# A nanobody on the helices and loops of a deaminase

The surface this nanobody covers is made of helical stretches, the loops beside them and the target's C-terminal tail, with charged side chains lying among small hydrophobic patches. The target is 2-iminobutanoate/2-iminopropanoate deaminase from Actinomycetes.

Target sequence: MENPLRTTIETGDAPRPAGPYSQAVRAGDFVFVSGQVPRGVDGSYVPGDVASETRLTLRNLAAVARAAGVDLGQAVQVTAYLADGADIAEFNRAYAEFFTDAPPARTTVVAGLRQVKVELDAVLYVGSP

Starting nanobody: DVQLVESGGGLVQAGGSLRLSCAASGFTFSNSLMYWGRQAPGKGREWVSDIYPVFLWTIYASSVKGRFTISRDNAKNTLYLQMNNLKPEDTALYYCVKNVKTKTRVYKVWGQGTQVTVSS

Backbone model:
Amino acid sequence: MENPLRTTIETGDAPRPAGPYSQAVRAGDFVFVSGQVPRGVDGSYVPGDVASETRLTLRNLAAVARAAGVDLGQAVQVTAYLADGADIAEFNRAYAEFFTDAPPARTTVVAGLRQVKVELDAVLYVGSP
Amino acid sequence: DVQLVESGGGLVQAGGSLRLSCAASGFTFSNSLMYWGRQAPGKGREWVSDIYPVFLWTIYASSVKGRFTISRDNAKNTLYLQMNNLKPEDTALYYCVKNVKTKTRVYKVWGQGTQVTVSS
């Protein structure tokens, strides 16, 4: 298998970028996925509790990963941005539904999110079986 | 040991339907992301569909969306793929797949596959 030096990734199965960035970029053996938020594919925010927003955000991340030829099980790093530090425990419970074995490394921070409660980005490793 | 055994393939006319099954053992099926892949003659492996545990969230490759439905029965440790409106380009060896993570490796376990042949 030949890996291109750098390719951009695009899919209609996740929200389009809201600015001048790609949904993901593959560079060598790694895929870098831009921050995903709890929006539907039409770009509209789907407000809910932190658990529901976490699940939709991870669904969007998974769709972008699949467009890049990988799946969430290949994640090696996740950065989690939360609007409210009080939400960390509930966030973790929903997040754990997607990463049950050998989870990726993770940084979790409280950040000034514009509208949403949760944003996640990820780095995934393109590995063979 | 993770074991995945596919069944339900066969010869079908274009426009027909088949339901594939994957019997799984050797891991906690109910907690696992499961997916189907396929390999057409002379081509590389292609991802078909995911199903996530718990809330049963699904994603499909664009080539099968609207025609294929992935599902699971956690009580039977079985993954399914309902394939409707089959086309000759769906002809492939179909595999169910699980990622396995150990302390030192991440790799995929594939079943032996079940052949689907769609005649025009």
């Amino acid at each position: 298998m030949e890996n291109p030096l750098r390719t951009t990734i695009e899919t209609g199965d996740a929200p389009r970028p809201a600015g001048p960035y790609s949904q993901a970029v593959r560079a060598g053996d790694f895929v870098f996925v831009s921050g995903q938020v709890p929006r539907g594919v039409d770009g509209s925010y789907v407000p809910g509790d932190v658990a529901s927003e976490t699940r939709l955000t991870l669904r969007n991340l998974a769709a972008v990963a699949r467009a890049a030829g990988v799946d969430l099980g290949q994640a090696v790093q996740v950065t989690a941005y939360l609007a409210d530090g009080a939400d960390i425990a509930e966030f973790n419970r929903a997040y754990a539904e997607f990463f049950t074995d050998a989870p990726p490394a993770r940084t979790t921070v409280v950040a000034g999110l514009r509208q949403v409660k949760v944003e996640l980005d990820a780095v995934l490793y393109v590995g063979s079986p | 040991d993770v074991q995945l055994v596919e069944s339900g393939g066969g010869l079908v006319q274009a426009g027909g339907s088949l339901r594939l099954s994957c019997a799984a053992s050797g891991f906690t099926f109910s907690n696992s992301l499961m997916y189907w892949g396929r390999q057409a003659p002379g081509k590389g492996r292609e991802w078909v569909s995911d199903i996530y545990p718990v809330f049963l969230w699904t994603i499909y490759a664009s080539s099968v969306k609207g025609r294929f439905t992935i599902s699971r029965d956690n009580a039977k440790n079985t993954l399914y793929l309902q394939m409707n409106n089959l086309k000759p380009e769906d002809t492939a060896l179909y595999y169910c797949v699980k990622n396995v993570k150990t302390k030192t490796r991440v790799y995929k376990v594939w079943g032996q596959g079940t052949q689907v042949t769609v005649s025009s």

All structures here are computed, and every effect on binding is judged from those models rather than measured. Each design makes one replacement in the parent sequence, meaning the best design so far. Residues are numbered sequentially along each chain, not by an antibody scheme.

## CDR3 and the tip of CDR2

What does N99S do in CDR3? Predicted affinity is about the same, and the parent sequence stays. The binder's Asn99 hydrogen-bonds to target Asp71. Serine is shorter and also polar, but the variant is modelled too uncertainly to tell whether it takes over that bond.

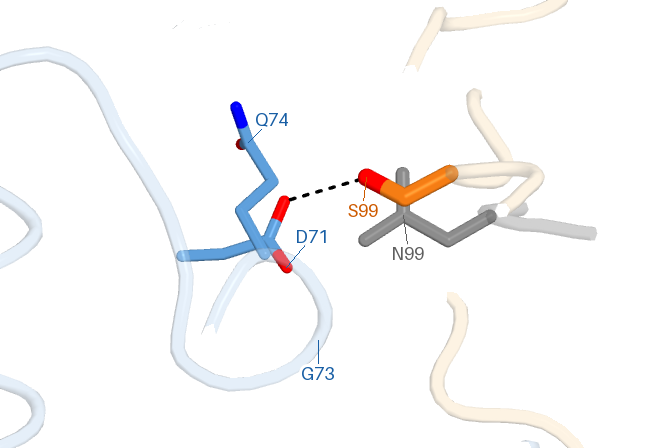
N99S is shown near target Asp71, Gly73 and Gln74, with the old side chain gray, the new one orange and target residues blue. In every panel, a dashed line is a polar contact in that particular model; the text follows the consensus of the predictions, so the two can differ.

How does F55L fare in CDR2? Predicted binding hardly changes, so Phe55 stays. Its ring rests against target Arg55 and Glu97, while leucine reaches only Arg55. The ring's contact with Glu97 therefore seems to be worth little.

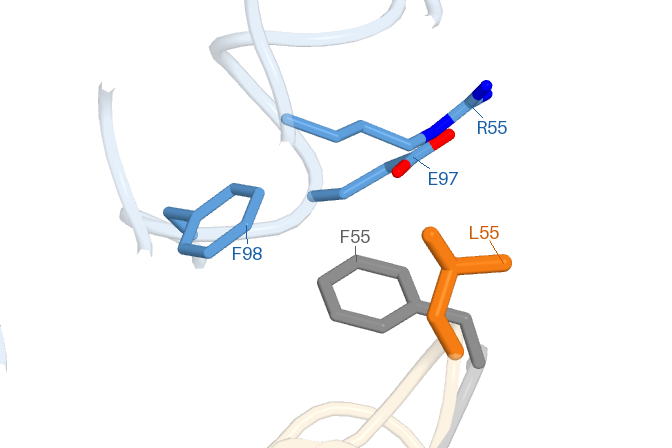
F55L is shown with target Arg55, Glu97 and Phe98.

What about V106L in CDR3? Predicted affinity rises, and this design becomes the parent sequence. Valine only grazes target Gly73 and Ser128, whereas leucine settles against target Gln74 in a helix and Tyr125 in a strand. One extra carbon probably lets the hydrophobic side chain reach a surface that valine falls short of.

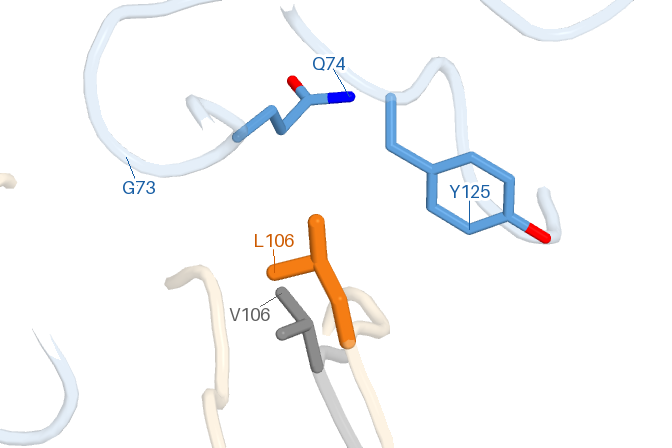
V106L is shown with target Gly73, Gln74 and Tyr125.

## Around the target's Asp71 to Gln74

What happens with L33Q in CDR1? It is predicted to impair binding and is dropped. The binder's Leu33 lies against target Asp71. A polar amide may be costlier to bury there, but the variant has no reliable modelled arrangement to support that reading.

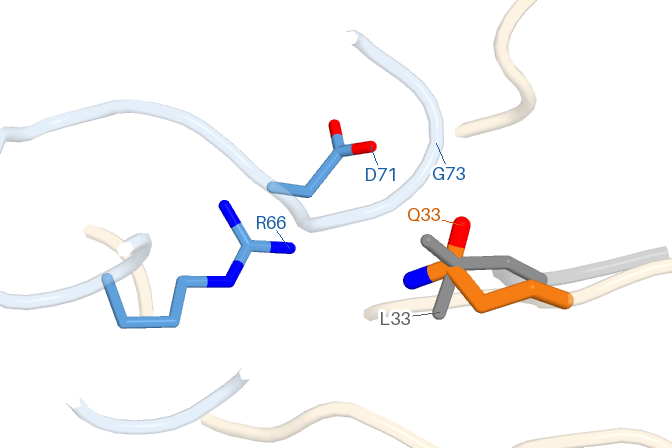
L33Q is shown with target Arg66, Asp71 and Gly73.

How does CDR3 respond to L106N? Predicted affinity falls, so leucine stays. Asparagine trades the packing against target Gln74 and Tyr125 for a hydrogen bond to the backbone of target Gly73, and binder Tyr52 loses touch with target Leu72. Since leucine and asparagine are similar in size, the site appears to prefer nonpolar packing to this polar bond.

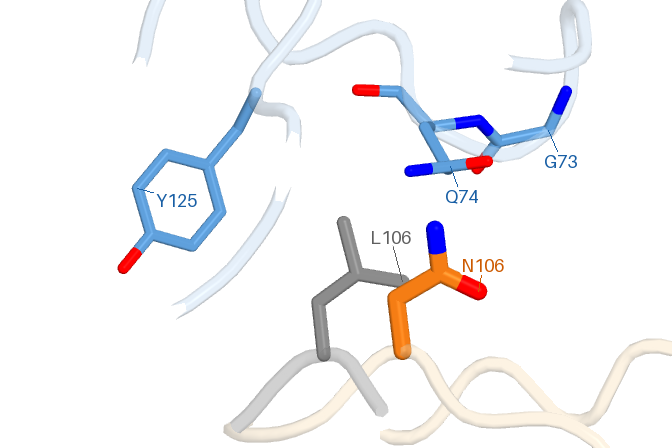
L106N is shown with target Gly73, Gln74 and Tyr125.

What follows from Y52R in CDR2? The result is a large predicted loss, and Tyr52 is kept. Its ring sits against target Ala62, Leu72 and Phe98, a hydrophobic patch formed by helical residues. Arginine's contacts cannot be assigned with confidence, but a flexible, charged side chain is probably a poor substitute for a ring on such a surface.

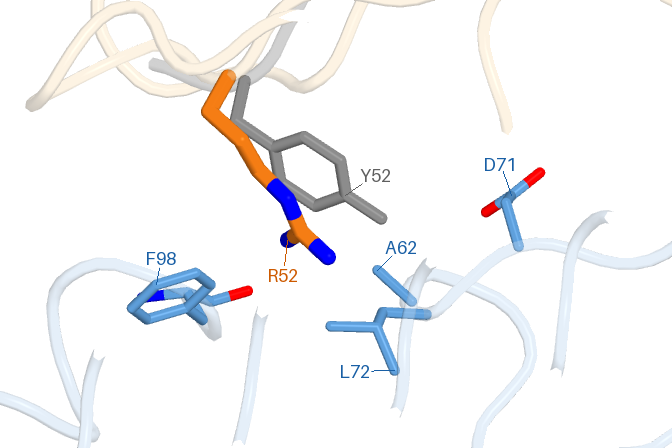
Y52R is laid onto the earlier design's pose, with target Ala62, Asp71, Leu72 and Phe98.

## Near the target's Glu97 and Thr100, and out along CDR3

What does F55T do in CDR2? Predicted affinity increases sharply, and the replacement is carried forward. In the current parent sequence, Phe55 has no consistent partner on the target. Threonine fits against target Glu97, and binder Lys101 gains a hydrogen bond to the backbone of target Asp101. Leucine made little difference earlier, so removing the ring may not be enough: a small, polar, beta-branched residue may suit this charged neighborhood better than either hydrophobic one.

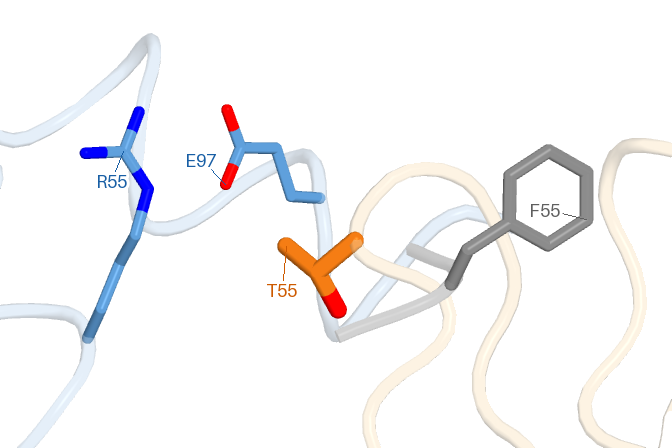
F55T is shown with target Arg55 and Glu97.

Does T104Q in CDR3 shift the prediction? Predicted affinity stays roughly level, and the replacement is not kept. Neither threonine nor glutamine holds a lasting contact with the target. A salt bridge between framework Lys65 and target Asp13 disappears, which suggests that this pairing contributes little.

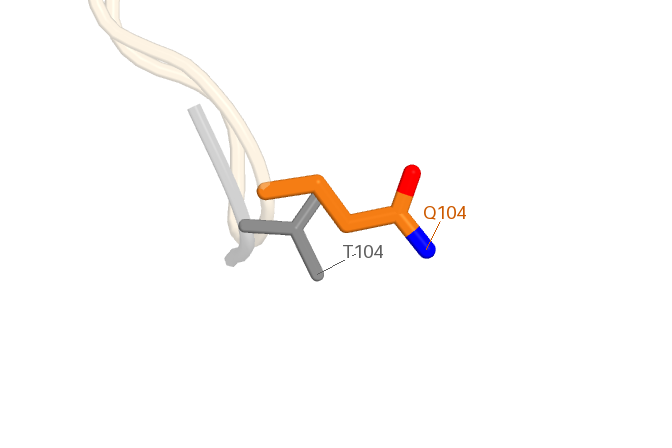
T104Q is shown with no target residue close enough to be drawn.

And N31K in CDR1? Predicted binding is essentially unchanged, so Asn31 remains. Both residues make a backbone hydrogen bond with target Thr100. Main-chain atoms are common to the two, which likely explains the tolerance.

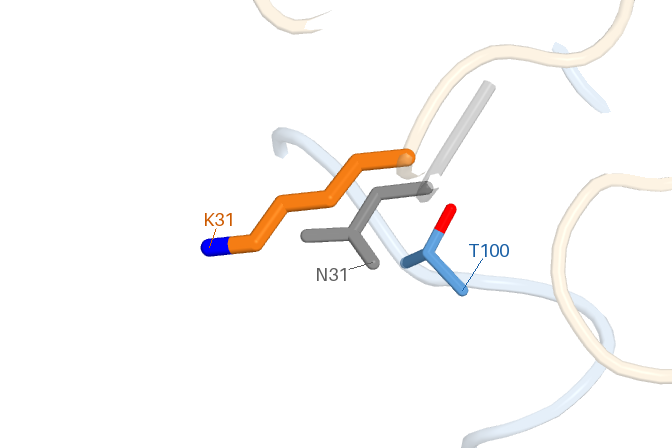
N31K is shown with target Thr100.

How does P53G play out in CDR2? It is predicted to destabilize the complex and is set aside. Pro53 leans on target Thr100, while glycine makes no dependable contact. Binder Asn31 now packs against Thr100, and binder Thr55 against target Phe98, without making up the difference. Proline may matter both as a contact and as a restraint on the loop.

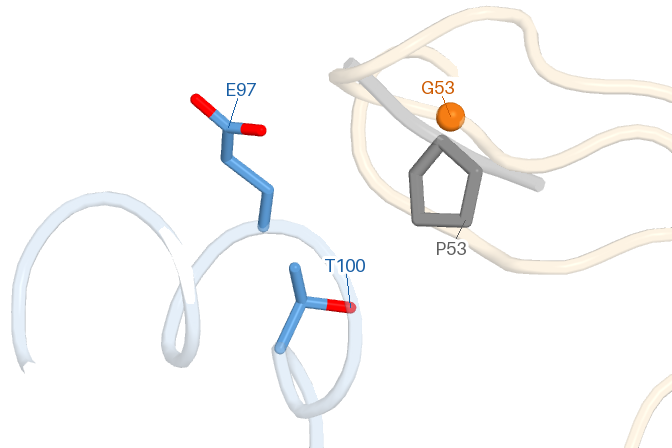
P53G is shown with target Glu97 and Thr100.

## The target's tail and the helix from Arg59 to Arg66

What is the effect of L106P in CDR3? Predicted affinity falls steeply, and leucine is retained. Leu106 packs against target Gln74 in this parent sequence, but proline merely brushes target Gly73. Binder Pro53 also leaves target Thr100, and binder Lys101 loses its bond to the backbone of target Asp101. Proline lacks leucine's reach and may distort the loop as well.

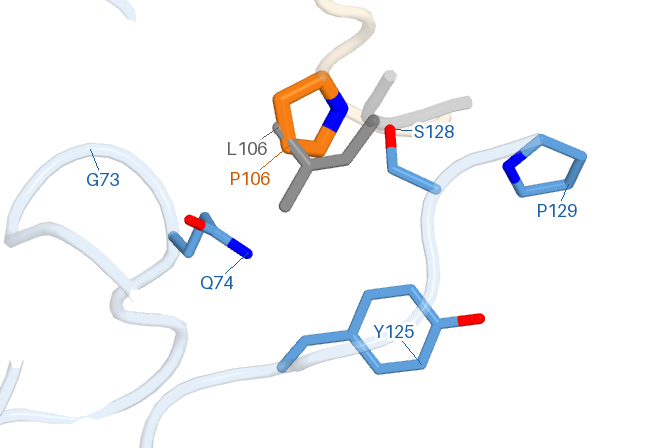
L106P is shown with target Gly73, Gln74, Tyr125, Ser128 and Pro129.

What comes of Y35S in CDR1? It brings a predicted gain and joins the parent sequence. Tyrosine only skims target Arg66 and Asp71, and serine only skims Arg66, so the local contacts do not explain the result. Elsewhere, binder Leu106 gains a backbone-to-backbone hydrogen bond with target Ser128, while binder Lys108 comes near the like charge of target Arg66. Removing a bulky, little-used ring may let the interface settle enough to outweigh that repulsion.

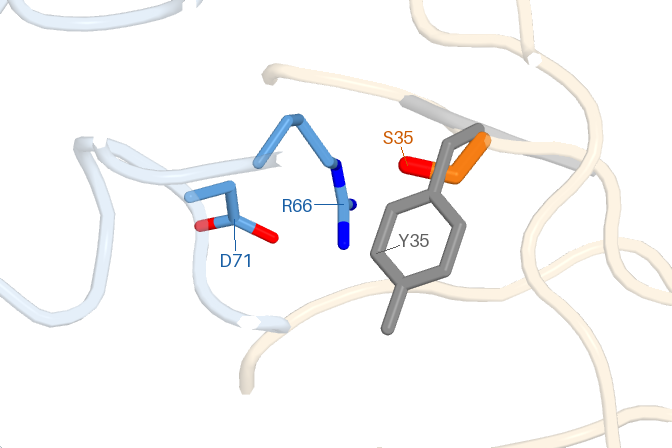
Y35S is shown with target Arg66 and Asp71.

Where does W57E in CDR2 lead? Predicted affinity decreases greatly, so Trp57 stays. The indole lies against target Arg59 and Ala62, whereas glutamate touches target Phe98 instead. Binder Tyr52 and Ile59 pick up contact with Ala62, and Ile59 leaves target Ala63. A negative charge might look attractive near Arg59, but no salt bridge appears, and the helix seems to favor a broad aromatic face.

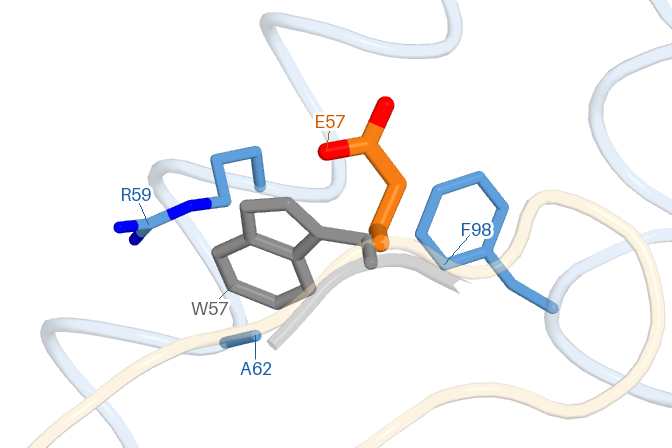
W57E is shown with target Arg59, Ala62 and Phe98.

How does R105I fare in CDR3? It is predicted to impair binding severely and is discarded. Arg105 has only glancing contact with target Ser128 and Pro129, and isoleucine has none that persists. The binder's Thr55, Lys101 and Leu106 lose their packing against target Glu97, Gly73 and Tyr125, respectively, though binder Lys98 gains a salt bridge to target Asp101. Such scattered changes suggest that arginine helps to shape or position the loop.

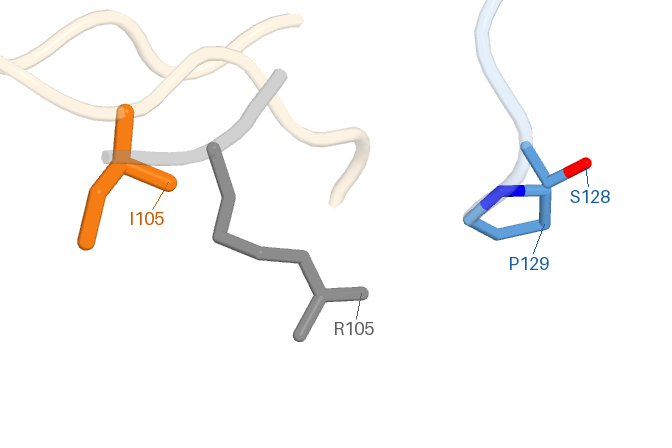
R105I is shown with target Ser128 and Pro129.

What does L106P do with Ser35 now in the binder? Again there is a large predicted loss, and the parent sequence stands. Here Leu106 packs against target Gln74 and Tyr125 and bonds backbone to backbone with target Ser128. Proline, which has no backbone NH to donate, just grazes target Pro129. Hydrogen bonds from binder Lys101 to the backbone of target Asp101 and from binder Lys108 to target Gln74 also vanish, consistent with a disturbed CDR3.

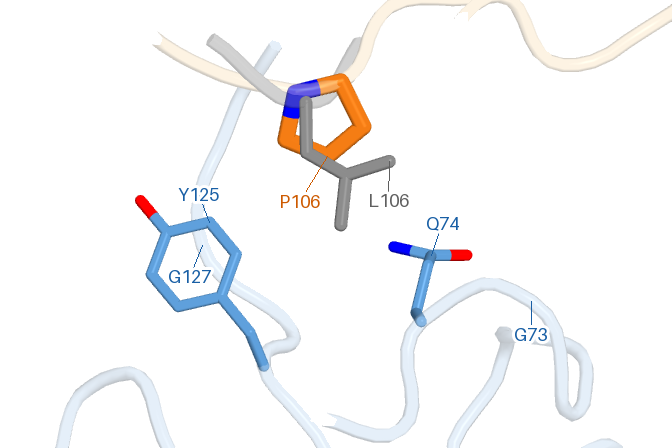
L106P is shown with target Gly73, Gln74, Tyr125 and Gly127.

What about Y107V, next door in CDR3? It is predicted to destabilize the complex strongly, so Tyr107 is kept. Tyrosine lightly touches target Ser128 and Pro129, while valine finds no stable partner. Binder Tyr52 and Thr55 come away from target Leu72 and Glu97, and binder Lys101 loses its bond to the backbone of target Gly73. New packing of binder Thr55 on target Arg55 and binder Leu106 on Gly73 does not compensate. The ring's role is probably structural, since its own contacts are so slight.

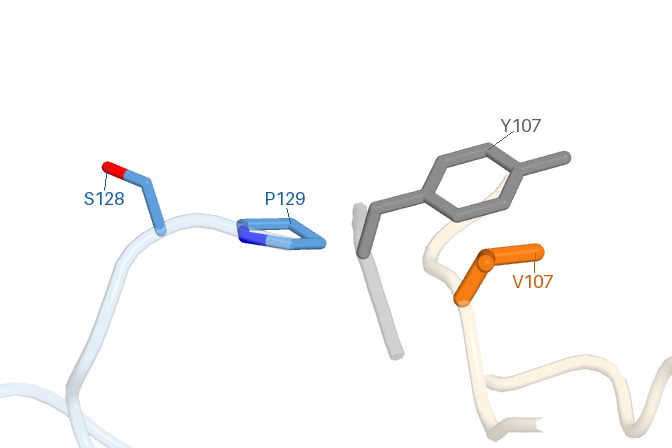
Y107V is shown with target Ser128 and Pro129.

## The interface as a whole

The best design of the series combines Y35S, F55T and V106L. Its predicted binding is far better than that of the starting nanobody, and its interface is modelled with confidence.

Best design: DVQLVESGGGLVQAGGSLRLSCAASGFTFSNSLMSWGRQAPGKGREWVSDIYPVTLWTIYASSVKGRFTISRDNAKNTLYLQMNNLKPEDTALYYCVKNVKTKTRLYKVWGQGTQVTVSS

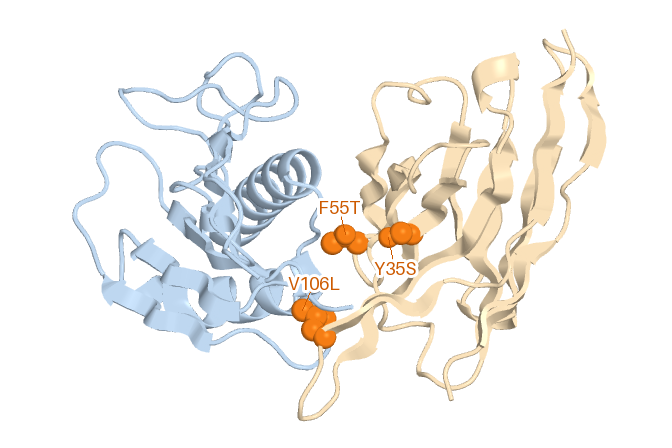
The whole final complex is shown with the target pale blue, the binder pale orange and the side chains changed by Y35S, F55T and V106L as orange spheres.

The predictions favor aromatic side chains on the target's helices: binder Tyr52 against Leu72 and Phe98, and binder Trp57 against Arg59 and Ala62. They also favor leucine at binder position 106, reaching target Gln74 and Tyr125, and at position 33, beside target Asp71. Small polar residues do best among those tried at binder positions 35 and 55, while Pro53, Arg105 and Tyr107 appear worth keeping, probably in part for loop shape.

In the model, binder Asp50 pairs with target Arg66, and binder Lys101 bonds to the target backbone at Gly73, Asp101 and Ala102, although no replacement tests either. Binder positions 31, 99 and 104 each tolerate the one alternative tried. The predictions argue against charged replacements for the rings at 52 and 57, amides in place of the leucines at 33 and 106, glycine at 53, proline at 106, and beta-branched hydrophobic residues at 105 and 107.